Researcher: How does an antibody grip a helical surface where charged side chains lie among hydrophobic ones? The target is a DUF1844 domain-containing protein from Flammeovirga, and the binder is an Fv.

Target: MDENMIAMQFANAINTTEDENQIAAMMQSAFAMLQGMNLPEENVKGIASKVAEFLVTVEVEEGSQPEKNKAKAVETLKLLIGA

Starting design: VH: QVQLVQSGAEVKKPGSSVKVSCKASGGRIRKLIIGWVRQAPGQGLEWVGSVAPRYDILNYARKFQGRVTITADKSSNIAYMELTSLRFEDTAVYYCARLAPGYDRSDPSRRYLVLDVWGQGTTVTVSS VL: QSALTQPPSASGSPGQSVTISCTGTYNDGDDRELVSWYQQHAGKVPKLMIFEDDLRPSGVPDRFSGSKSGNTASLTVSGLQAEDEADYYCSSNIRLFGPGVFGGGTKLTVL

This is the structural model for those sequences.
């Protein structure tokens, strides 16, 4: 399983979502699915970290839908990673 | 071009605190990720921690948890690292550096972060 | 927790090649353990030379090359020049949420 490819697919889905209020539920469902595939918790957190790193380092237009999505996604990812 | 300029050398007593500054130019610190690395005399590089100011993401190396505070002031464009309860072994050069992807930020196959722009370093000497 | 082991020193004559190893607890094919290399001249700040095992930033001469096989990453400096005399550090997977790890460093001497 290529964790970078999975992380990229999550980030792209987050960026194309039309309503940022769906982000937390979408991500919780997606990460629950990964856990149901019996991936070790460390690998799930690794994917979450890579998604967050991608989202944080990609520039988006201020006030855009992707920026709103990113803010919600980063909040959710911080909780999943368990900082 | 992003540049990082750090505060000057400090001499501190054991048990005190030091706060090192790292001023960014050529870019807004809000858009940067700032890492901190130290190097004791004659020793190697050691990770201290980082801040991503836009999202308030903090990451502290386990060794420094509880003694280090890393902050950023977006209005002044300055990141800070504060280390408390100083010990003799905290004598080191403290570097700030930008954490950035090694590839173009628009590349969706992005890999891990690297320290690509470094401040000049700040010497902290802990002596009684 | 990962530990990265480097030889404390390496040496070569001008024009030769020198390889510096960085051995850790890598998993084969685990890209979470990608290695970067930093060069530090005495009294100077470190400089990124190689990232993601084998990629060079713009401005780094192609005589610096990186590779990884099994648990060992390698930095090779070919066509050795006097200015290559420096300390070289490997690091693994510096991340937004995980601590970076540095090797102990290798002092490269040009004879």

Modeller: It must cover the hydrophobic patches while leaving polar groups with partners or water. All structures and outcomes here are computed, not measured. Numbering runs sequentially along each chain.

Researcher: The first round combines heavy-chain R54K with light-chain L96H and F97Q. What happens?

Modeller: A large predicted loss. In CDR-L3, Leu96 lay against target Glu53 and Val56, and Phe97 against Ala52, Lys78 and Ile81. In CDR-H2, Arg54 paired with target Glu67. The variant has no reliable pose. Polar replacements may suit the hydrophobic patch poorly, but no edit is isolated.

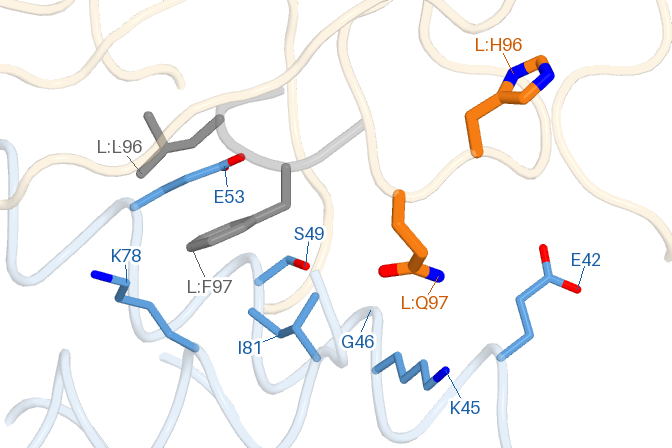
Light-chain F97Q and L96H near target Glu53, Lys78 and Ile81, with old side chains gray, new ones orange and target residues blue. Only one of the repeated predictions is pictured each time, with dashes for its possible hydrogen bonds; the text follows the consensus of the predictions, so the two can differ.

Researcher: And heavy-chain R111I alone?

Modeller: It ranks far worse. This CDR-H3 arginine had no steady target contact, so the contacts don't explain why the pose becomes uncertain.

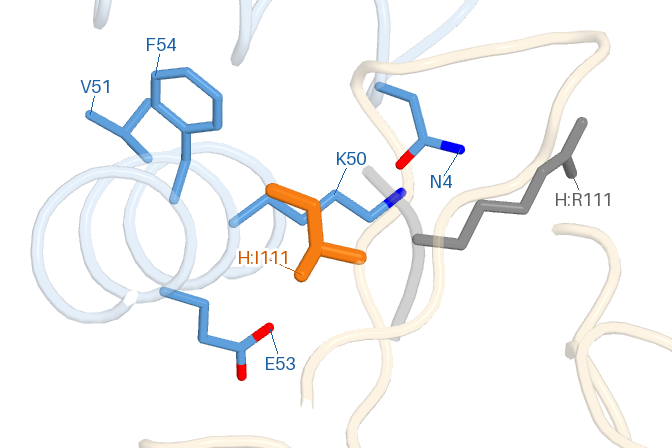
Heavy-chain R111I near target Lys50, Glu53 and Phe54.

Researcher: What about heavy-chain Y55V with light-chain R95M and F97L?

Modeller: Predicted binding is much weaker. Tyr55 in CDR-H2 covered target Val56, Ala71 and Val74, and Arg95 in CDR-L3 rested on Glu53. No dependable pose emerges. Shrinking both aromatics, Tyr55 and Phe97, may leave hydrophobic surface unfilled.

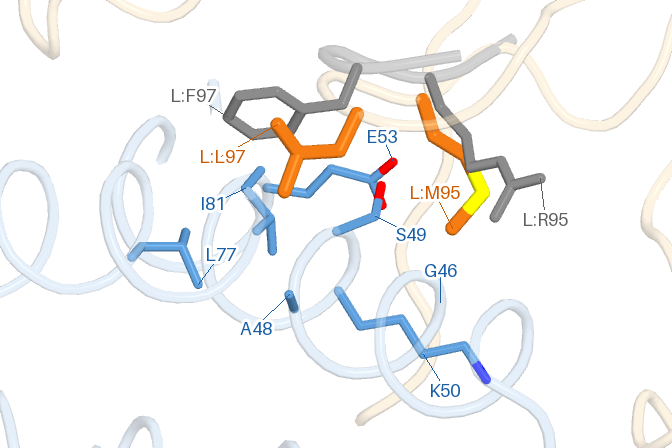
Light-chain F97L and R95M near target Ser49, Glu53 and Ile81.

Researcher: How does light-chain D30R fare?

Modeller: It outperforms the start in silico and becomes the working design. Asp30 in CDR-L1 had no steady contact, while arginine grazes target Glu3, Pro40 and Asn43. Light-chain Leu96 gains target Ala52 and Phe97 gains Ala83, though Arg95 loses its packing on Glu53. Positive charge near Glu3 may help, as may the reseated CDR-L3.

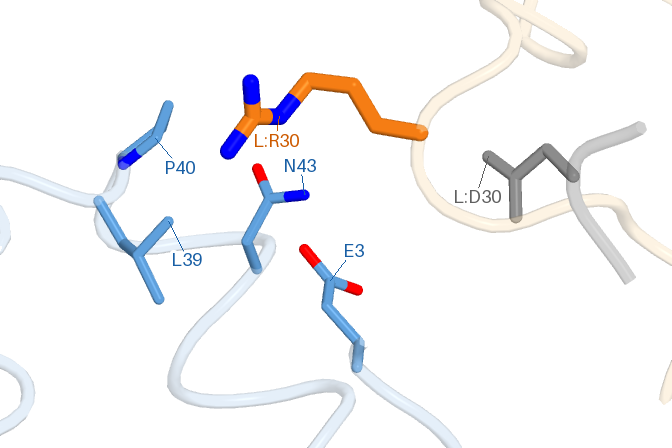
Light-chain D30R near target Glu3, Pro40 and Asn43.

Researcher: Next, heavy-chain Y55R, P101I and S109T?

Modeller: The predicted effect is strongly negative. Besides Tyr55's hydrophobic contacts, this disturbs CDR-H3, where Pro101 met target Thr57 and Ser109 brushed Asn4. The new contacts cannot be placed. Arginine is plausibly a poor substitute for a ring lying over valines and alanine, though the other edits could contribute.

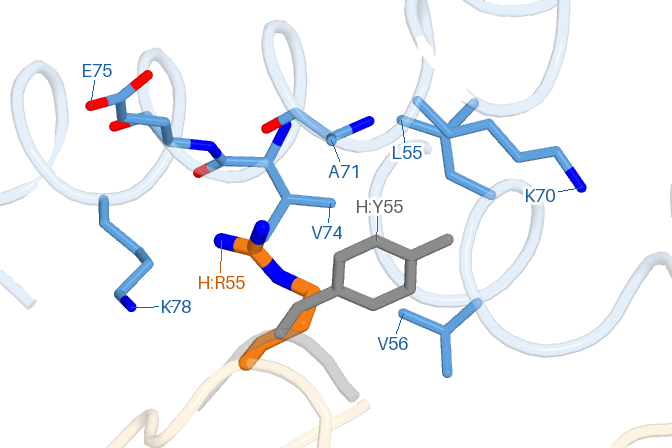
Heavy-chain Y55R near target Val56, Ala71 and Val74.

Researcher: Heavy-chain D56Q and R111V with light-chain R95T?

Modeller: That underperforms badly in silico. Asp56 in CDR-H2 made a backbone hydrogen bond to target Lys78. Arg111 by now lay on target Glu53 and Phe54 and bonded to Thr57, while Arg95 lay on Ser49 and the like-charged Lys50. Shorter side chains may not span these gaps, but without a trustworthy pose that is conjecture.

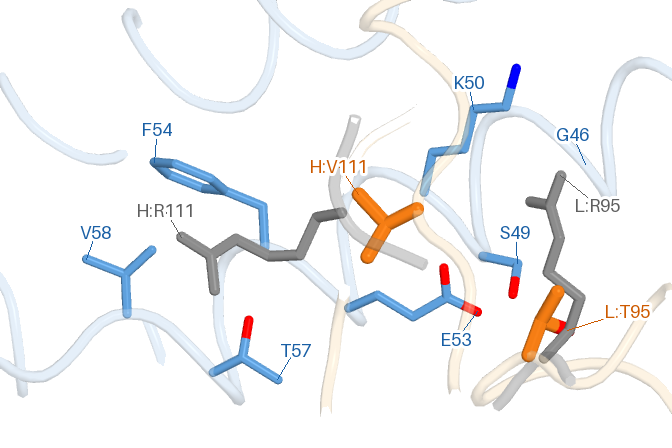
Heavy-chain R111V and light-chain R95T near target Lys50, Glu53 and Thr57.

Researcher: What do heavy-chain R54E, R111I and L113Y do together?

Modeller: They give a predicted gain and are carried forward. Ile111 packs against target Glu53, Phe54 and Thr57, without arginine's hydrogen bond. In the same loop, Tyr113 only skims Glu53, where leucine packed. Glu54 turns the salt bridge with target Glu67 into a like-charge approach.

The pose also shifts. Heavy-chain Arg28 and Arg30 in CDR-H1 now pair with target Glu62, and Tyr55 bonds to Lys70, which may outweigh some lost packing on Ala52, Val56 and Val74. R111I alone was a large predicted loss earlier, so context evidently matters.

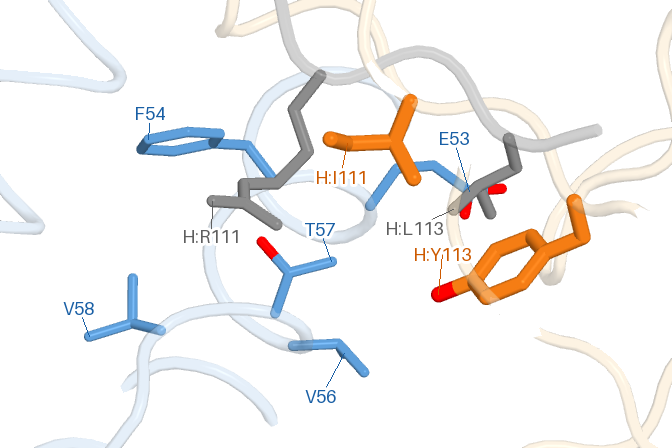
Heavy-chain R111I and L113Y near target Glu53, Phe54 and Thr57.

Researcher: And heavy-chain S106R?

Modeller: It ranks about the same and is not kept. Neither side chain at this CDR-H3 position steadily reaches the target.

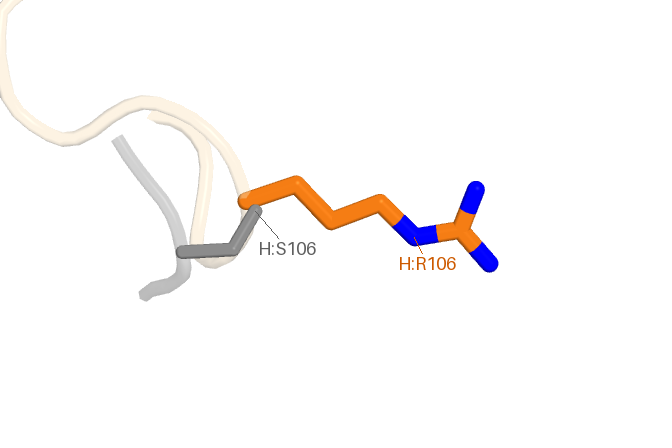
Heavy-chain S106R, with no target residue close enough to draw.

Researcher: How about heavy-chain G102I and Y103R with light-chain P57A?

Modeller: Predicted binding is stronger, and all three join the working design. In CDR-H3, Tyr103 rested on target Thr57, whereas arginine hydrogen-bonds to it and lies against Phe54. Light-chain Phe97 also picks up target Ala83. Heavy-chain position 102 and light-chain position 57, in CDR-L2, make no steady contact before or after. Arginine's long stem and polar tip seem suited to an aromatic beside a hydroxyl, but the credit cannot be separated.

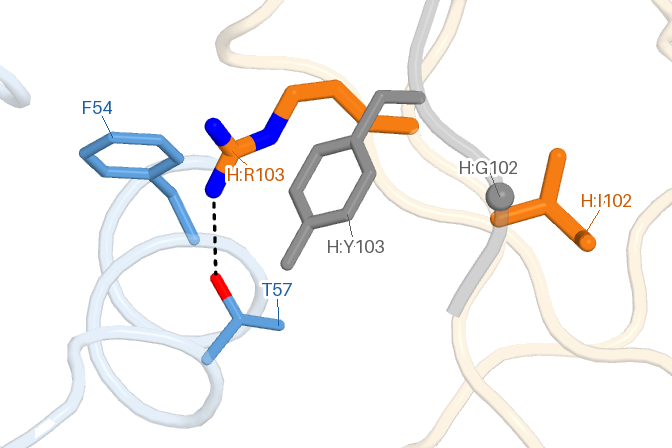
Heavy-chain Y103R and G102I near target Phe54 and Thr57.

Researcher: Heavy-chain S106R with light-chain N93D and G98K?

Modeller: The predicted effect is neutral, so the working design stands. Position 106 and both CDR-L3 positions still lack steady contacts. Light-chain Arg95 gains a salt bridge to target Glu53, with no evident net benefit.

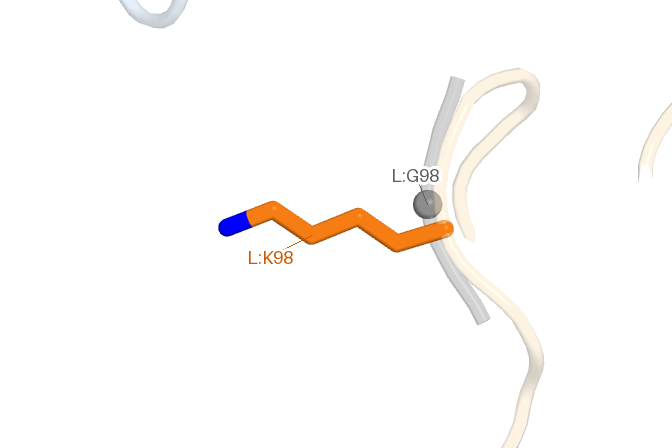
Light-chain G98K, with no target residue close enough to draw.

Researcher: What about heavy-chain D107N and R110Q with light-chain D31N?

Modeller: The ranking hardly moves, and they are not adopted. In CDR-H3, Asn107 keeps the hydrogen bond to target Asn4, and Gln110 removes a like charge beside Lys50. In CDR-L1, Asn31 reduces a salt bridge with that lysine to a hydrogen bond. The two changes at Lys50 may cancel.

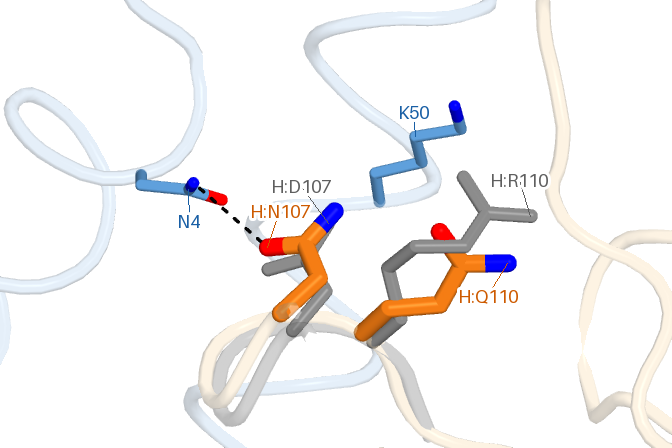
Heavy-chain D107N and R110Q near target Asn4 and Lys50.

Researcher: And light-chain G100A?

Modeller: It ranks far worse. Neither residue at this CDR-L3 position steadily contacts the target, yet the pose shifts. Heavy-chain Tyr55 and Asp56 lose their backbone bonds to target Lys78, and Tyr55 its bond to Lys70. New packing, including heavy-chain Ile57 on target Val74 and Glu75, apparently fails to compensate. Glycine may permit a loop shape or tight fit that a methyl group prevents.

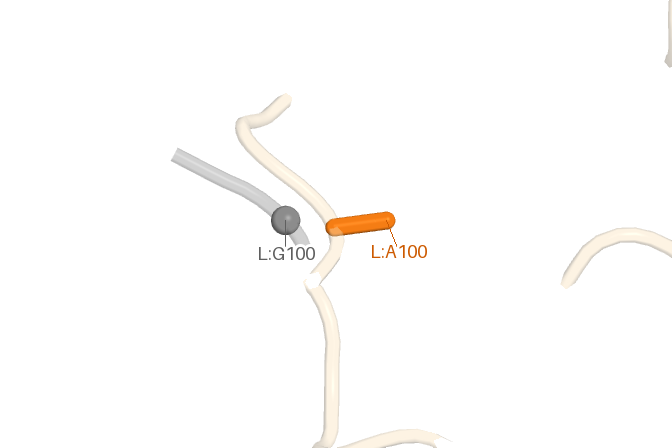
Light-chain G100A, with no target residue close enough to draw.

Researcher: Light-chain R95Y?

Modeller: Predicted binding is essentially unchanged, and arginine stays. Tyrosine rests on target Glu53 as arginine did, suggesting that positive charge is dispensable here.

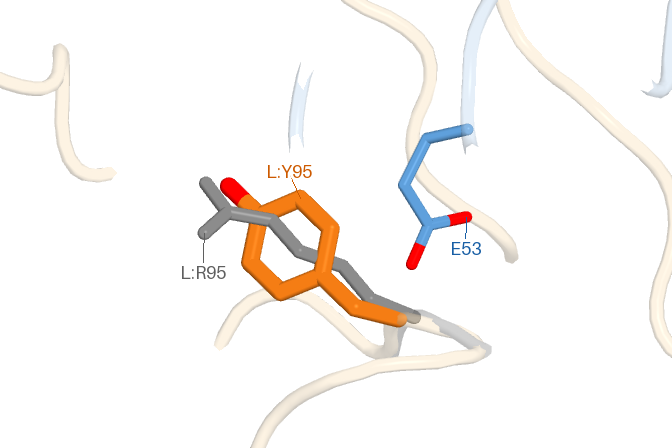
Light-chain R95Y near target Glu53.

Researcher: Heavy-chain R110W with light-chain R95N and L96R?

Modeller: Together they bring a large predicted loss. Arg110 sat near target Lys50, Arg95 on Glu53, and Leu96 on Glu53 and Val56. The pose is now unresolved. As in the first round, a polar residue replaces Leu96 beside a valine, which is a plausible but unisolated cause.

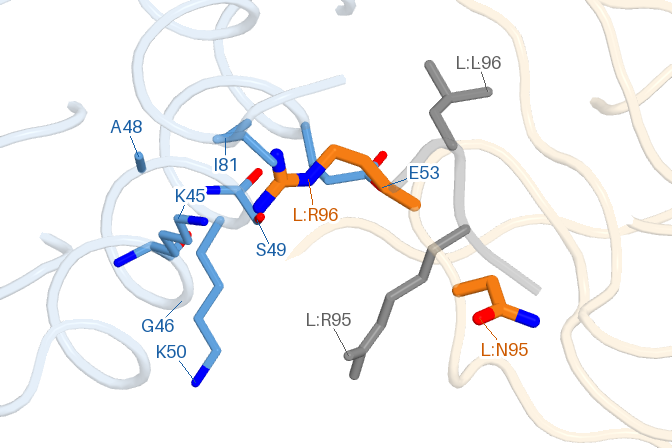
Light-chain L96R and R95N near target Ser49, Lys50 and Glu53.

Researcher: Heavy-chain R30P and R110Y with light-chain F97Q?

Modeller: The variant falls far behind in silico and has no settled pose. Arg110's like charge near target Lys50 goes, but so do Arg30's salt bridges to Glu62 and Glu67 and the Phe97 ring over Ala52, Ile81 and Ala83. Either loss could matter.

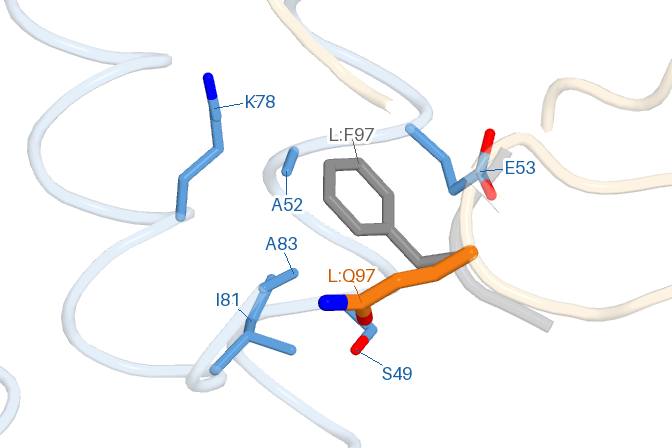
Light-chain F97Q near target Ala52, Ile81 and Ala83.

Researcher: And light-chain N93D alone?

Modeller: There is no appreciable predicted change, and it is left out. Neither asparagine nor aspartate makes steady target contact from this part of CDR-L3.

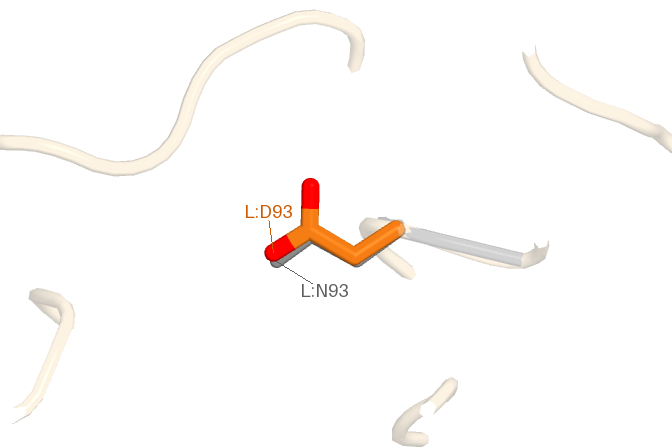
Light-chain N93D, with no target residue close enough to draw.

Researcher: Which design is best overall?

Modeller: The one carrying light-chain D30R and P57A with heavy-chain R54E, G102I, Y103R, R111I and L113Y. It ranks far better than the start, with a confidently predicted interface.

Final design: VH: QVQLVQSGAEVKKPGSSVKVSCKASGGRIRKLIIGWVRQAPGQGLEWVGSVAPEYDILNYARKFQGRVTITADKSSNIAYMELTSLRFEDTAVYYCARLAPIRDRSDPSRIYYVLDVWGQGTTVTVSS VL: QSALTQPPSASGSPGQSVTISCTGTYNDGRDRELVSWYQQHAGKVPKLMIFEDDLRASGVPDRFSGSKSGNTASLTVSGLQAEDEADYYCSSNIRLFGPGVFGGGTKLTVL

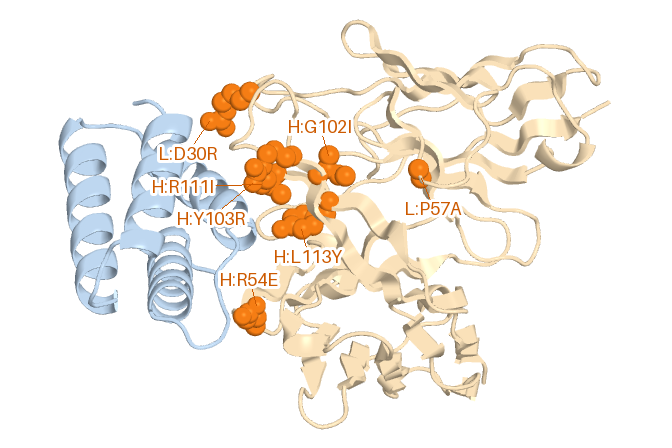
The final complex, with the target pale blue, the binder pale orange and side chains that differ from the start as orange spheres.

Researcher: What does this target want from a binder?

Modeller: The predictions favor aromatics at heavy-chain 55, over target Val56, Ala71 and Val74, and at light-chain 97, over Ala52, Ile81 and Ala83, with hydrophobic light-chain Leu96 alongside. Every variant replacing one of these ranks far worse, though always with other edits present.

Around that core, the favored design has heavy-chain Arg28, Arg30 and Lys31 facing target Glu62 and Glu67, and heavy-chain Arg103 and Ile111 on Phe54 and Thr57. Backbone hydrogen bonds hold target Glu53 and Lys78. Light-chain 30 prefers arginine to aspartate, light-chain 95 accepts arginine or tyrosine, and neutral amides appear adequate opposite target Asn4 and Lys50.

The models argue against shrinking the aromatics, putting polar side chains on the hydrophobic patches, or replacing light-chain Gly100. They also caution against transferring an edit such as heavy-chain R111I without the changes that accompany it.